User: The target is single-stranded DNA-binding protein from Alphaproteobacteria.

Target sequence: MNNVNLAGRVAKDPETRGAVTTLIVATDRVKLRDGKTYVDDATGYTAKETEFHKVTCFNGLGKAGASRKKGDVVAITGRLHYSSWEDRDGVTRYGCEIIADKIDFF

Starting nanobody, numbered sequentially: EVQLVESGGGLVQPGGSLRLSCAASGFTFDDYLMSWVRQAPGKGLEWIGRIFLEWYIKYNPSLKSLVTISRDNSKNTLYLQMNSLRAEDTATYYCARTDLLTYEMDYWGQGTTVTVSS

Predicted starting complex, target first:
Amino acid sequence: MNNVNLAGRVAKDPETRGAVTTLIVATDRVKLRDGKTYVDDATGYTAKETEFHKVTCFNGLGKAGASRKKGDVVAITGRLHYSSWEDRDGVTRYGCEIIADKIDFF
Amino acid sequence: EVQLVESGGGLVQPGGSLRLSCAASGFTFDDYLMSWVRQAPGKGLEWIGRIFLEWYIKYNPSLKSLVTISRDNSKNTLYLQMNSLRAEDTATYYCARTDLLTYEMDYWGQGTTVTVSS
Repeated sequence: MNNVNLAGRVAKDPETRGAVTTLIVATDRVKLRDGKTYVDDATGYTAKETEFHKVTCFNGLGKAGASRKKGDVVAITGRLHYSSWEDRDGVTRYGCEIIADKIDFF
Repeated sequence: EVQLVESGGGLVQPGGSLRLSCAASGFTFDDYLMSWVRQAPGKGLEWIGRIFLEWYIKYNPSLKSLVTISRDNSKNTLYLQMNSLRAEDTATYYCARTDLLTYEMDYWGQGTTVTVSS
């Protein structure tokens, strides 16, 4: 079983190349101290851990993803995909992305 | 074209404070992480931190008590507030545009020099 479920916001306008659309989805998780939320002194906001996810959308989902805008709330069902390649200097690079199977909009 | 221009460097006494600015142009500023990096004379690069949103700020743990990163997306400007400066904070300070996914710093400013000396 390789299944990922995310709910978050589109962090920047989608990028489309051919039939493939890439979304970057931001997810937030509230941090706890002694079981309670708290304000981060460095920011003045509720302390959160934010993560950014590359979501790759093919074909019909590519079209649906391309119609999204920065700030849109989305829910993604998909699967993890890891890749590697060598750059022009011969250095091995690694990537992680979510291949979308379903996109829900709100 | 992408441009990043740091300013606000200069000579400051130990214990002093300084606020650096980075003016950004040629791209959608609020779509990117922005980073501060410094390089002391004869030393390697030292990452200071990065920011995307008011609640998404990450600091080098060894520096987080000394610096505050902020940004004003309406002015396309990144800031670094430094307090209680010491001689070892003497460096060239760079801002860099940073990718949300990879954290690669693909465009850098020319740097602004901070000298902490009595």

Reply: All structures and binding effects discussed here are computed predictions, not measurements.

User: What happens with aspartate in place of Leu53 and arginine in place of Trp55, in the binder's CDR2?

Reply: Leu53 has no lasting contact, while Trp55 rests against target Tyr45 and Lys48. This mutant is a better predicted binder and becomes the template for further mutations. Asp53 forms a salt bridge with target Arg9, although Arg55 sits near the like charges of target Arg9 and Lys48, and binder Asp31 loses its bridge to target Lys70. The new charge pair may help, but neither mutation can be credited alone.

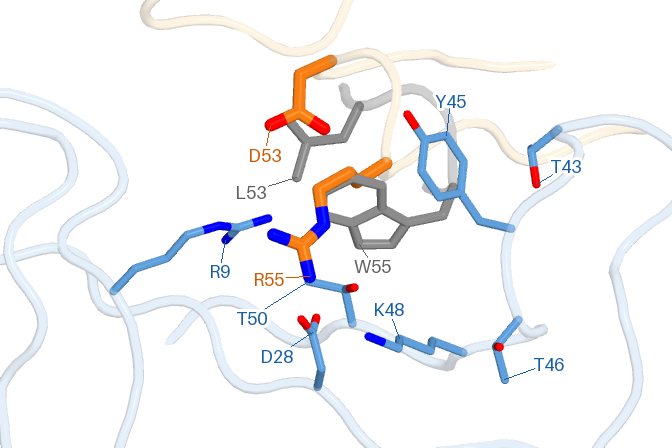
Aspartate in place of Leu53 and arginine in place of Trp55 near target Arg9, Tyr45 and Lys48, with old side chains gray, new ones orange and target residues blue. These views use one predicted model apiece and draw its polar contacts as dashes; only those that persist from model to model count as bonds in the text.

User: What about glycine in place of Asp53 and asparagine in place of Lys58?

Reply: Of these CDR2 residues, only Asp53 has a steady partner, target Arg9. The result is a far poorer predicted binder, so the template stays. Neither new residue engages the target, and binder Asp30, Glu54 and Ile57 lose contacts too. Glycine removes the salt bridge and may also loosen the loop.

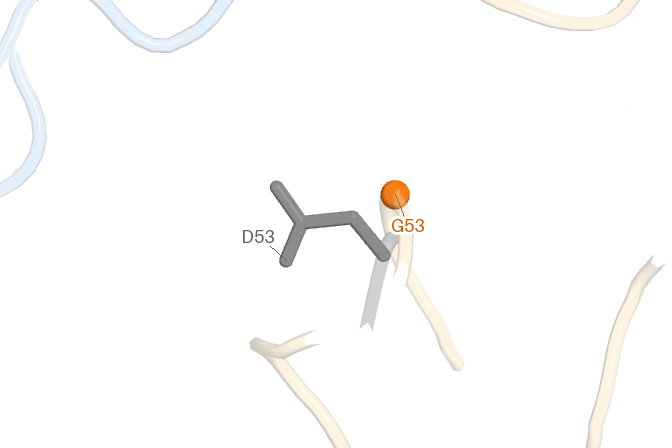
Glycine in place of Asp53, with the old binder laid onto the new pose.

User: And threonine in place of Ile57, with phenylalanine in place of Tyr103?

Reply: Ile57 in CDR2 lies against target Thr43, and Tyr103 in CDR3 grazes target Phe52. Together the mutations give a poorer predicted binder. Both contacts disappear, as does the packing of binder Glu54 and Tyr59. Threonine may be too small and polar to hold this stretch against the target, though either mutation could be responsible.

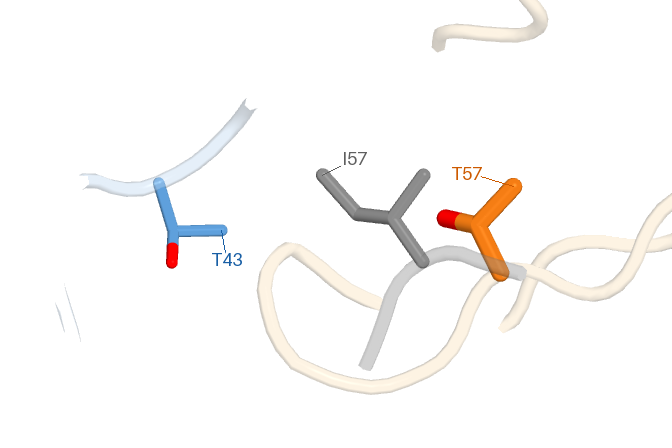
Threonine in place of Ile57, beside target Thr43.

User: How does threonine in place of Tyr56 fare with arginine in place of Glu104?

Reply: Tyr56 in CDR2 covers target Thr50 and Phe52, while Glu104 in CDR3 just reaches target Arg93. This is a better predicted binder, and the new template. Thr56 keeps the Thr50 contact and hydrogen-bonds to target Arg9 and Lys48. Binder Arg55 gains a backbone hydrogen bond to that lysine, and framework Lys64 pairs with target Asp40. Since Arg104 faces a like charge in target Arg93, the new polar network seems the likelier explanation.

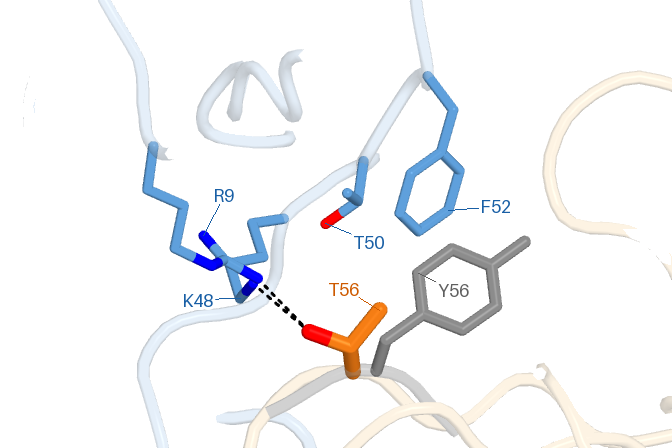
Threonine in place of Tyr56, among target Arg9, Lys48, Thr50 and Phe52.

User: Suppose CDR2 has tyrosine in place of Phe52 and glycine in place of Arg55.

Reply: The binder's Phe52 touches target Ala11 and the target's own Phe52. Arg55 leans on target Tyr45 and bonds through its backbone to target Lys48. The mutant is a much poorer predicted binder. The pose shifts: Tyr52 lies on target Thr50 and Phe52, Gly55 has no stable partner, and binder Thr56 loses its contacts. New salt bridges from binder Glu54 to target Arg9 and Lys48 apparently cannot compensate.

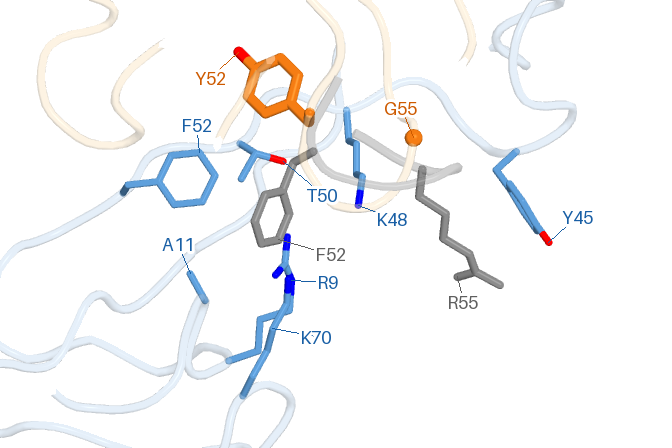
Tyrosine in place of Phe52 and glycine in place of Arg55, with target Ala11, Tyr45, Lys48 and Phe52.

User: What about tryptophan in place of both Glu54 and Tyr59?

Reply: In CDR2, Glu54 hydrogen-bonds to target Tyr45, and Tyr59 sits on target Ala42. The pair makes a poorer predicted binder. The tryptophans pack against those same partners, but binder Arg55 leaves target Tyr45, and both it and binder Thr56 lose their bonds to target Lys48. The added bulk may displace these neighbours.

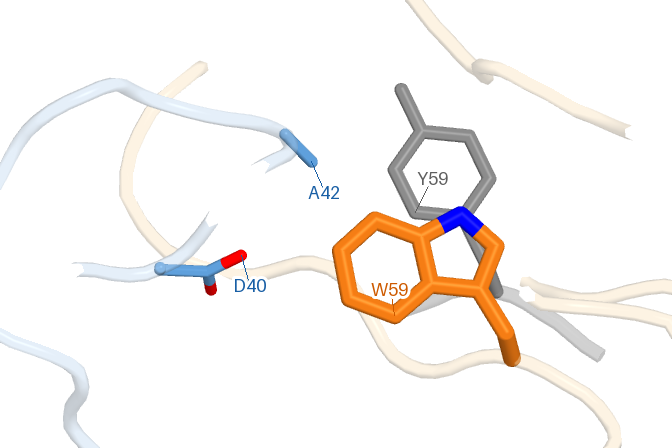
Tryptophan in place of Tyr59, near target Asp40 and Ala42.

User: And tryptophan in place of Arg55, with tyrosine in place of Thr56?

Reply: Arg55 contacts target Tyr45 and Lys48, and Thr56 contacts target Arg9, Lys48 and Thr50. Restoring the starting residues yields a poorer predicted binder. Trp55 meets target Tyr45 and Tyr56 meets target Thr50 and Phe52, but the hydrogen bonds at both positions vanish, along with binder Lys64's salt bridge. Aromatic packing seems an inadequate substitute here.

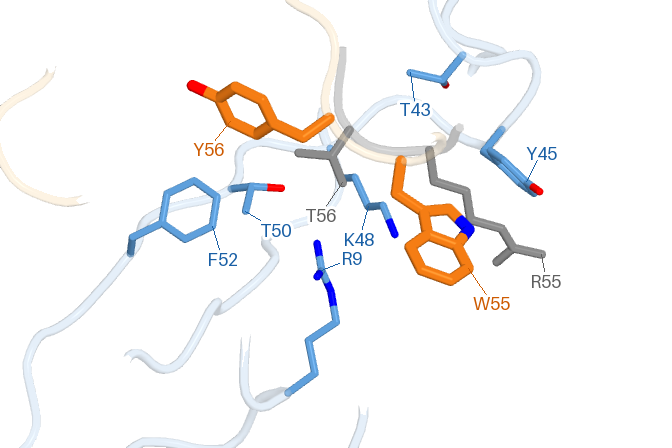
Tryptophan in place of Arg55 and tyrosine in place of Thr56, facing target Tyr45, Lys48, Thr50 and Phe52.

User: What comes of glutamate in place of Asp31 and proline in place of Ile57?

Reply: Asp31 in CDR1 rests on target Lys12, and Ile57 on target Thr43. This one is a poorer predicted binder. Both contacts survive, and Glu31 bonds to the backbone of target Asp13, though close to its negative charge. Binder Arg55 and Thr56 lose their hydrogen bonds, perhaps because proline constrains the adjoining backbone.

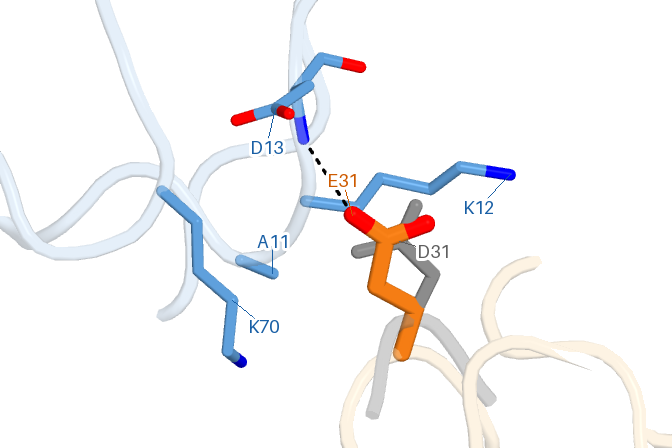
Glutamate in place of Asp31, near target Lys12 and Asp13.

User: How about leucine in place of Arg55, with tyrosine in place of Thr56?

Reply: The template residues both bond to target Lys48, and between them also touch target Arg9, Tyr45 and Thr50. A far poorer predicted binder results. Leu55 still reaches target Tyr45, and Tyr56 covers target Thr50 and Phe52, but neither makes a hydrogen bond, and binder Lys64 parts from target Asp40. Losing polar contacts is again a plausible cause.

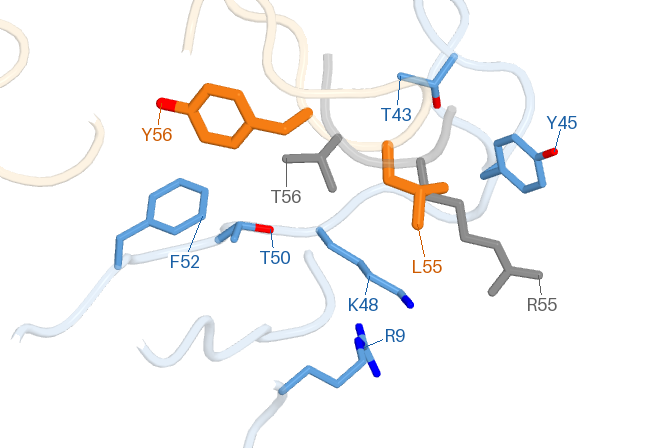
Leucine in place of Arg55 and tyrosine in place of Thr56, with target Tyr45, Thr50 and Phe52.

User: What does tyrosine in place of Phe52 do alone?

Reply: The old ring sits against target Ala11 and Phe52. The mutant is a better predicted binder and takes over as the template. Tyr52 keeps both contacts and adds a hydrogen bond to the Ala11 backbone, while binder Leu33 and Leu100 gain packing on target Phe52 and Lys12, respectively. These gains appear to outweigh two lost bonds, from binder Arg55 to target Lys48 and binder Thr56 to target Arg9. The earlier setback with Tyr52 therefore probably came from the accompanying Gly55.

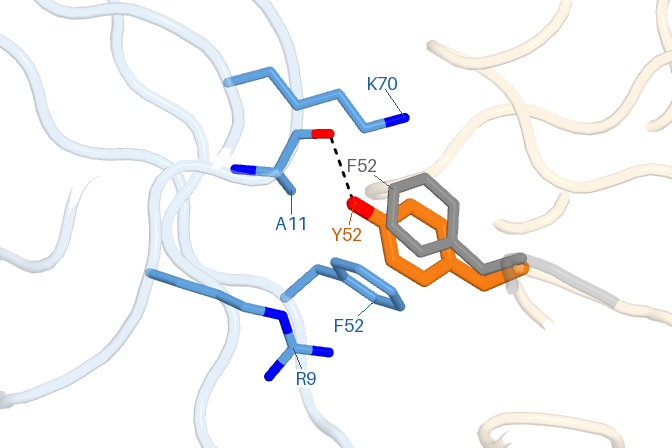
Tyrosine in place of the binder's Phe52, beside target Ala11 and Phe52.

User: What about tryptophan in place of Arg55 and glutamate in place of Arg104?

Reply: Arg55 now touches only target Tyr45, and Arg104 lies near target Arg93. The combination is a poorer predicted binder. Trp55 retains the tyrosine contact, and Glu104 finds no steady partner. Any relief from charge repulsion seems insufficient, and the contacts do not explain the decline.

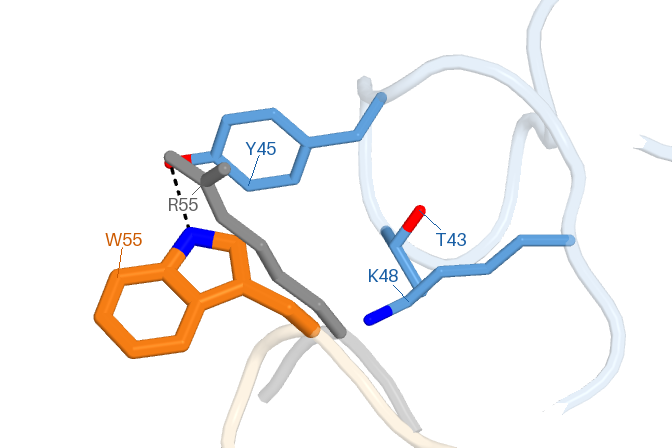
Tryptophan in place of Arg55, near target Thr43, Tyr45 and Lys48.

User: On this template, what follows from tryptophan in place of Arg55 and tyrosine in place of Thr56?

Reply: Arg55 rests on target Tyr45, while Thr56 bonds to target Lys48 and touches target Thr50. Here the pair gives a much poorer predicted binder. The rings pack against target Tyr45, Thr50 and Phe52, but the Lys48 bond goes, as do the contacts of binder Leu33 and Lys64. Binder Asp31 and Lys58 also approach like charges, target Asp13 and Lys31, which may add to the cost.

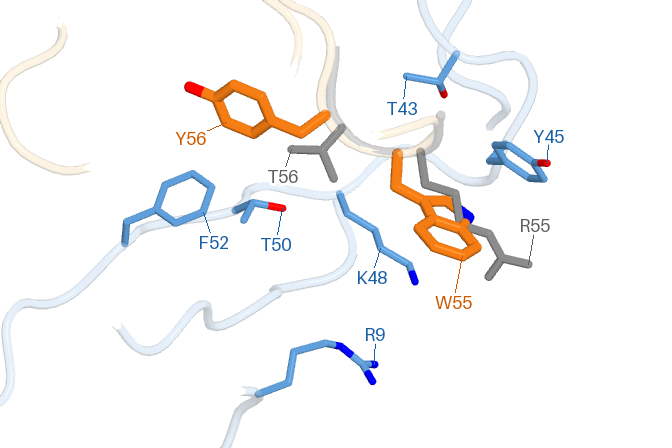
Tryptophan in place of Arg55 and tyrosine in place of Thr56, among target Arg9, Tyr45, Lys48 and Thr50.

User: And just asparagine in place of Arg55?

Reply: The arginine's partner is target Tyr45. With asparagine, the design is a poorer predicted binder. Asn55 keeps that packing and even adds a hydrogen bond to the tyrosine, so the contacts offer no clear reason. An extra bond does not guarantee a gain.

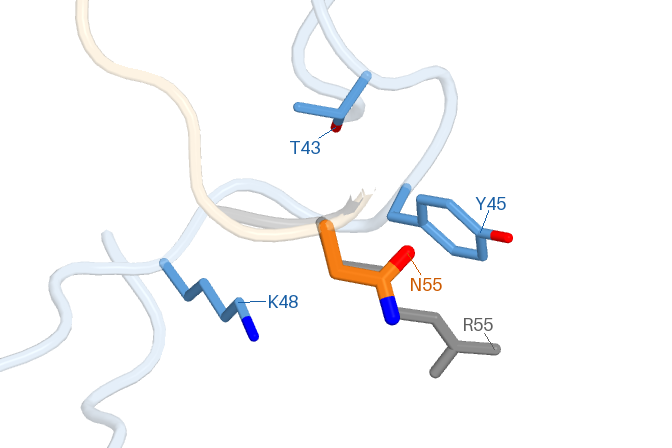
Asparagine in place of Arg55, beside target Tyr45 and Lys48.

User: What if the only mutation is tryptophan in place of Arg55?

Reply: The same contact with target Tyr45 is involved. This too is a poorer predicted binder, although Trp55 also lies against that ring. Merely touching it seems not to be enough. Arginine's long, flexible, charged side chain may suit the site better.

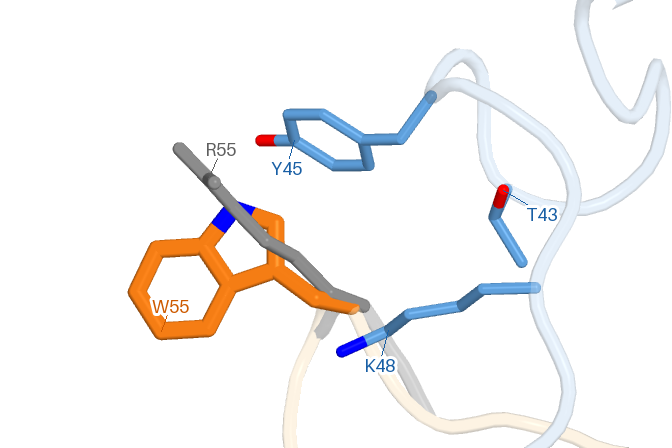
Tryptophan in place of Arg55, with target Thr43, Tyr45 and Lys48.

User: How about phenylalanine in place of Glu54 and glutamine in place of Thr56?

Reply: Glu54 hydrogen-bonds to target Tyr45, and Thr56 to target Lys48 while resting on target Thr50. The mutant is a far poorer predicted binder. Phe54 only brushes target Thr43, and Gln56 packs against and bonds to target Thr50. Both original hydrogen bonds are gone, which probably matters, but their effects cannot be separated.

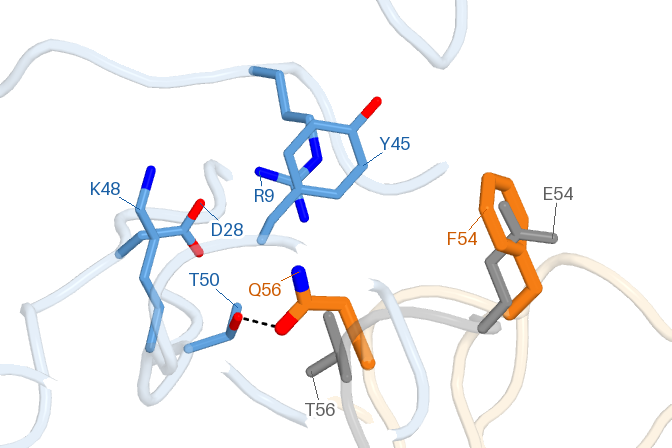
Phenylalanine in place of Glu54 and glutamine in place of Thr56, near target Tyr45, Lys48 and Thr50.

User: What happens with glycine in place of Arg55 and glutamate in place of Arg104?

Reply: Arg55 leans on target Tyr45, and Arg104 neighbours target Arg93. Replacing both produces a much poorer predicted binder. The model cannot place it reliably on the target, so no contacts can be described. Both mutants with Gly55 fare badly, suggesting that the loop needs a side chain there.

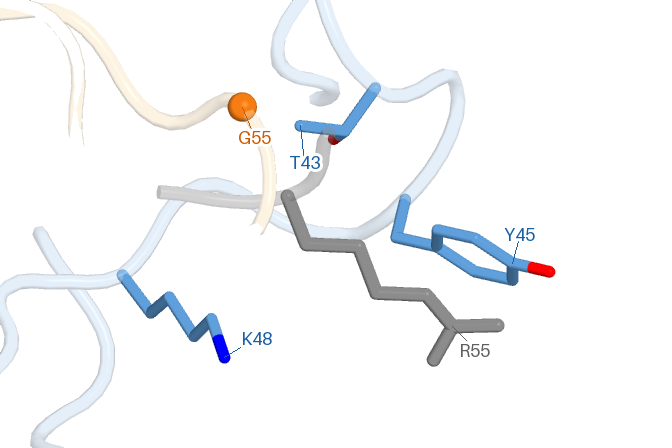
Glycine in place of Arg55, shown with target Thr43, Tyr45 and Lys48.

User: And alanine in place of Thr56?

Reply: Threonine touches target Thr50 and hydrogen-bonds to target Lys48. Alanine makes a poorer predicted binder. It preserves the packing but loses the bond, which suggests that threonine contributes through its hydroxyl and that small size alone is insufficient.

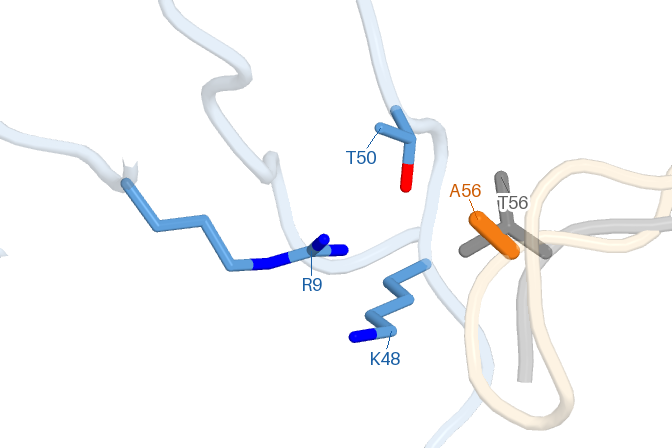
Alanine in place of Thr56, near target Arg9, Lys48 and Thr50.

User: What about arginine in place of Asp31 and serine in place of Leu101?

Reply: Asp31 sits on target Lys12, while Leu101 in CDR3 nestles against target strand residues Ile24, Phe52, His53 and Lys54. The outcome is a poorer predicted binder. Ser101 only skims that patch. Arg31 touches target Lys12 and Asp13 and bonds to the latter's backbone, but brings positive charge beside the lysine. Lost hydrophobic packing and repulsion could both contribute.

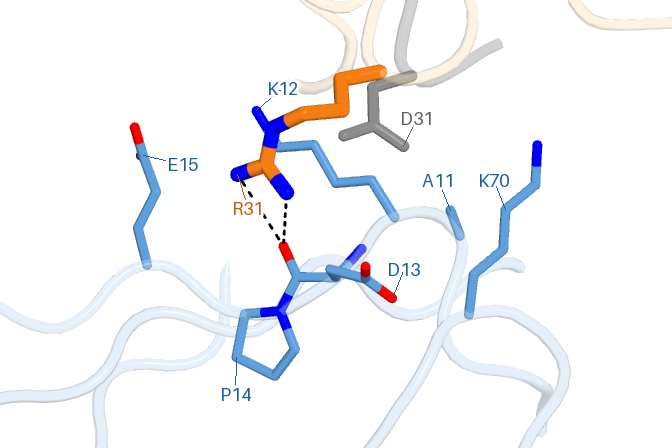
Arginine in place of Asp31, beside target Lys12 and Asp13.

User: Which design is best overall?

Reply: The current template, which carries forward Tyr52, Asp53, Arg55, Thr56 and Arg104. It is a far better predicted binder than the start, with moderate confidence in the modelled interface.

Its sequence: EVQLVESGGGLVQPGGSLRLSCAASGFTFDDYLMSWVRQAPGKGLEWIGRIYDERTIKYNPSLKSLVTISRDNSKNTLYLQMNSLRAEDTATYYCARTDLLTYRMDYWGQGTTVTVSS

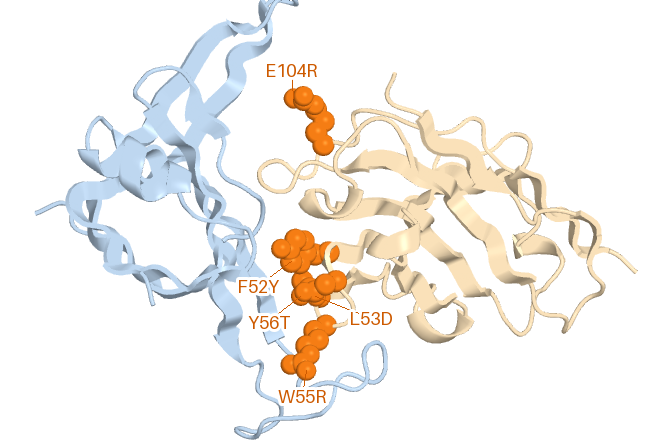
The whole final complex, with the target pale blue, the binder pale orange and side chains that differ from the start as orange spheres.

User: What does this target want from a binder?

Reply: The predictions favor hydrophobic packing on the target's strands, bordered by polar contacts. Binder Leu33, Tyr52, Leu100 and Leu101 gather around target Phe52, with the two CDR3 leucines also covering target Ile24. Single mutations support three choices in CDR2: tyrosine at 52 to bond to the backbone of target Ala11, arginine at 55 against target Tyr45, and threonine at 56 to bond to target Lys48.

Along the target's loops, the favored design keeps binder Glu54, Ile57 and Tyr59 on target Tyr45, Thr43 and Ala42, respectively. Salt bridges join binder Asp30 to target Lys70 and binder Lys64 to target Asp40. The individual value of these residues is less certain. So is that of binder Asp53 and Arg104, which change only in pairs and have no steady favorable contact in the final model.

In the binder, the predictions disfavor tryptophan or asparagine at 55 and alanine at 56. Paired mutations also argue, less directly, against glycine at 53 or 55, leucine at 55, aromatic rings at 54 or 56, glutamine at 56, threonine or proline at 57, and a small polar side chain at 101.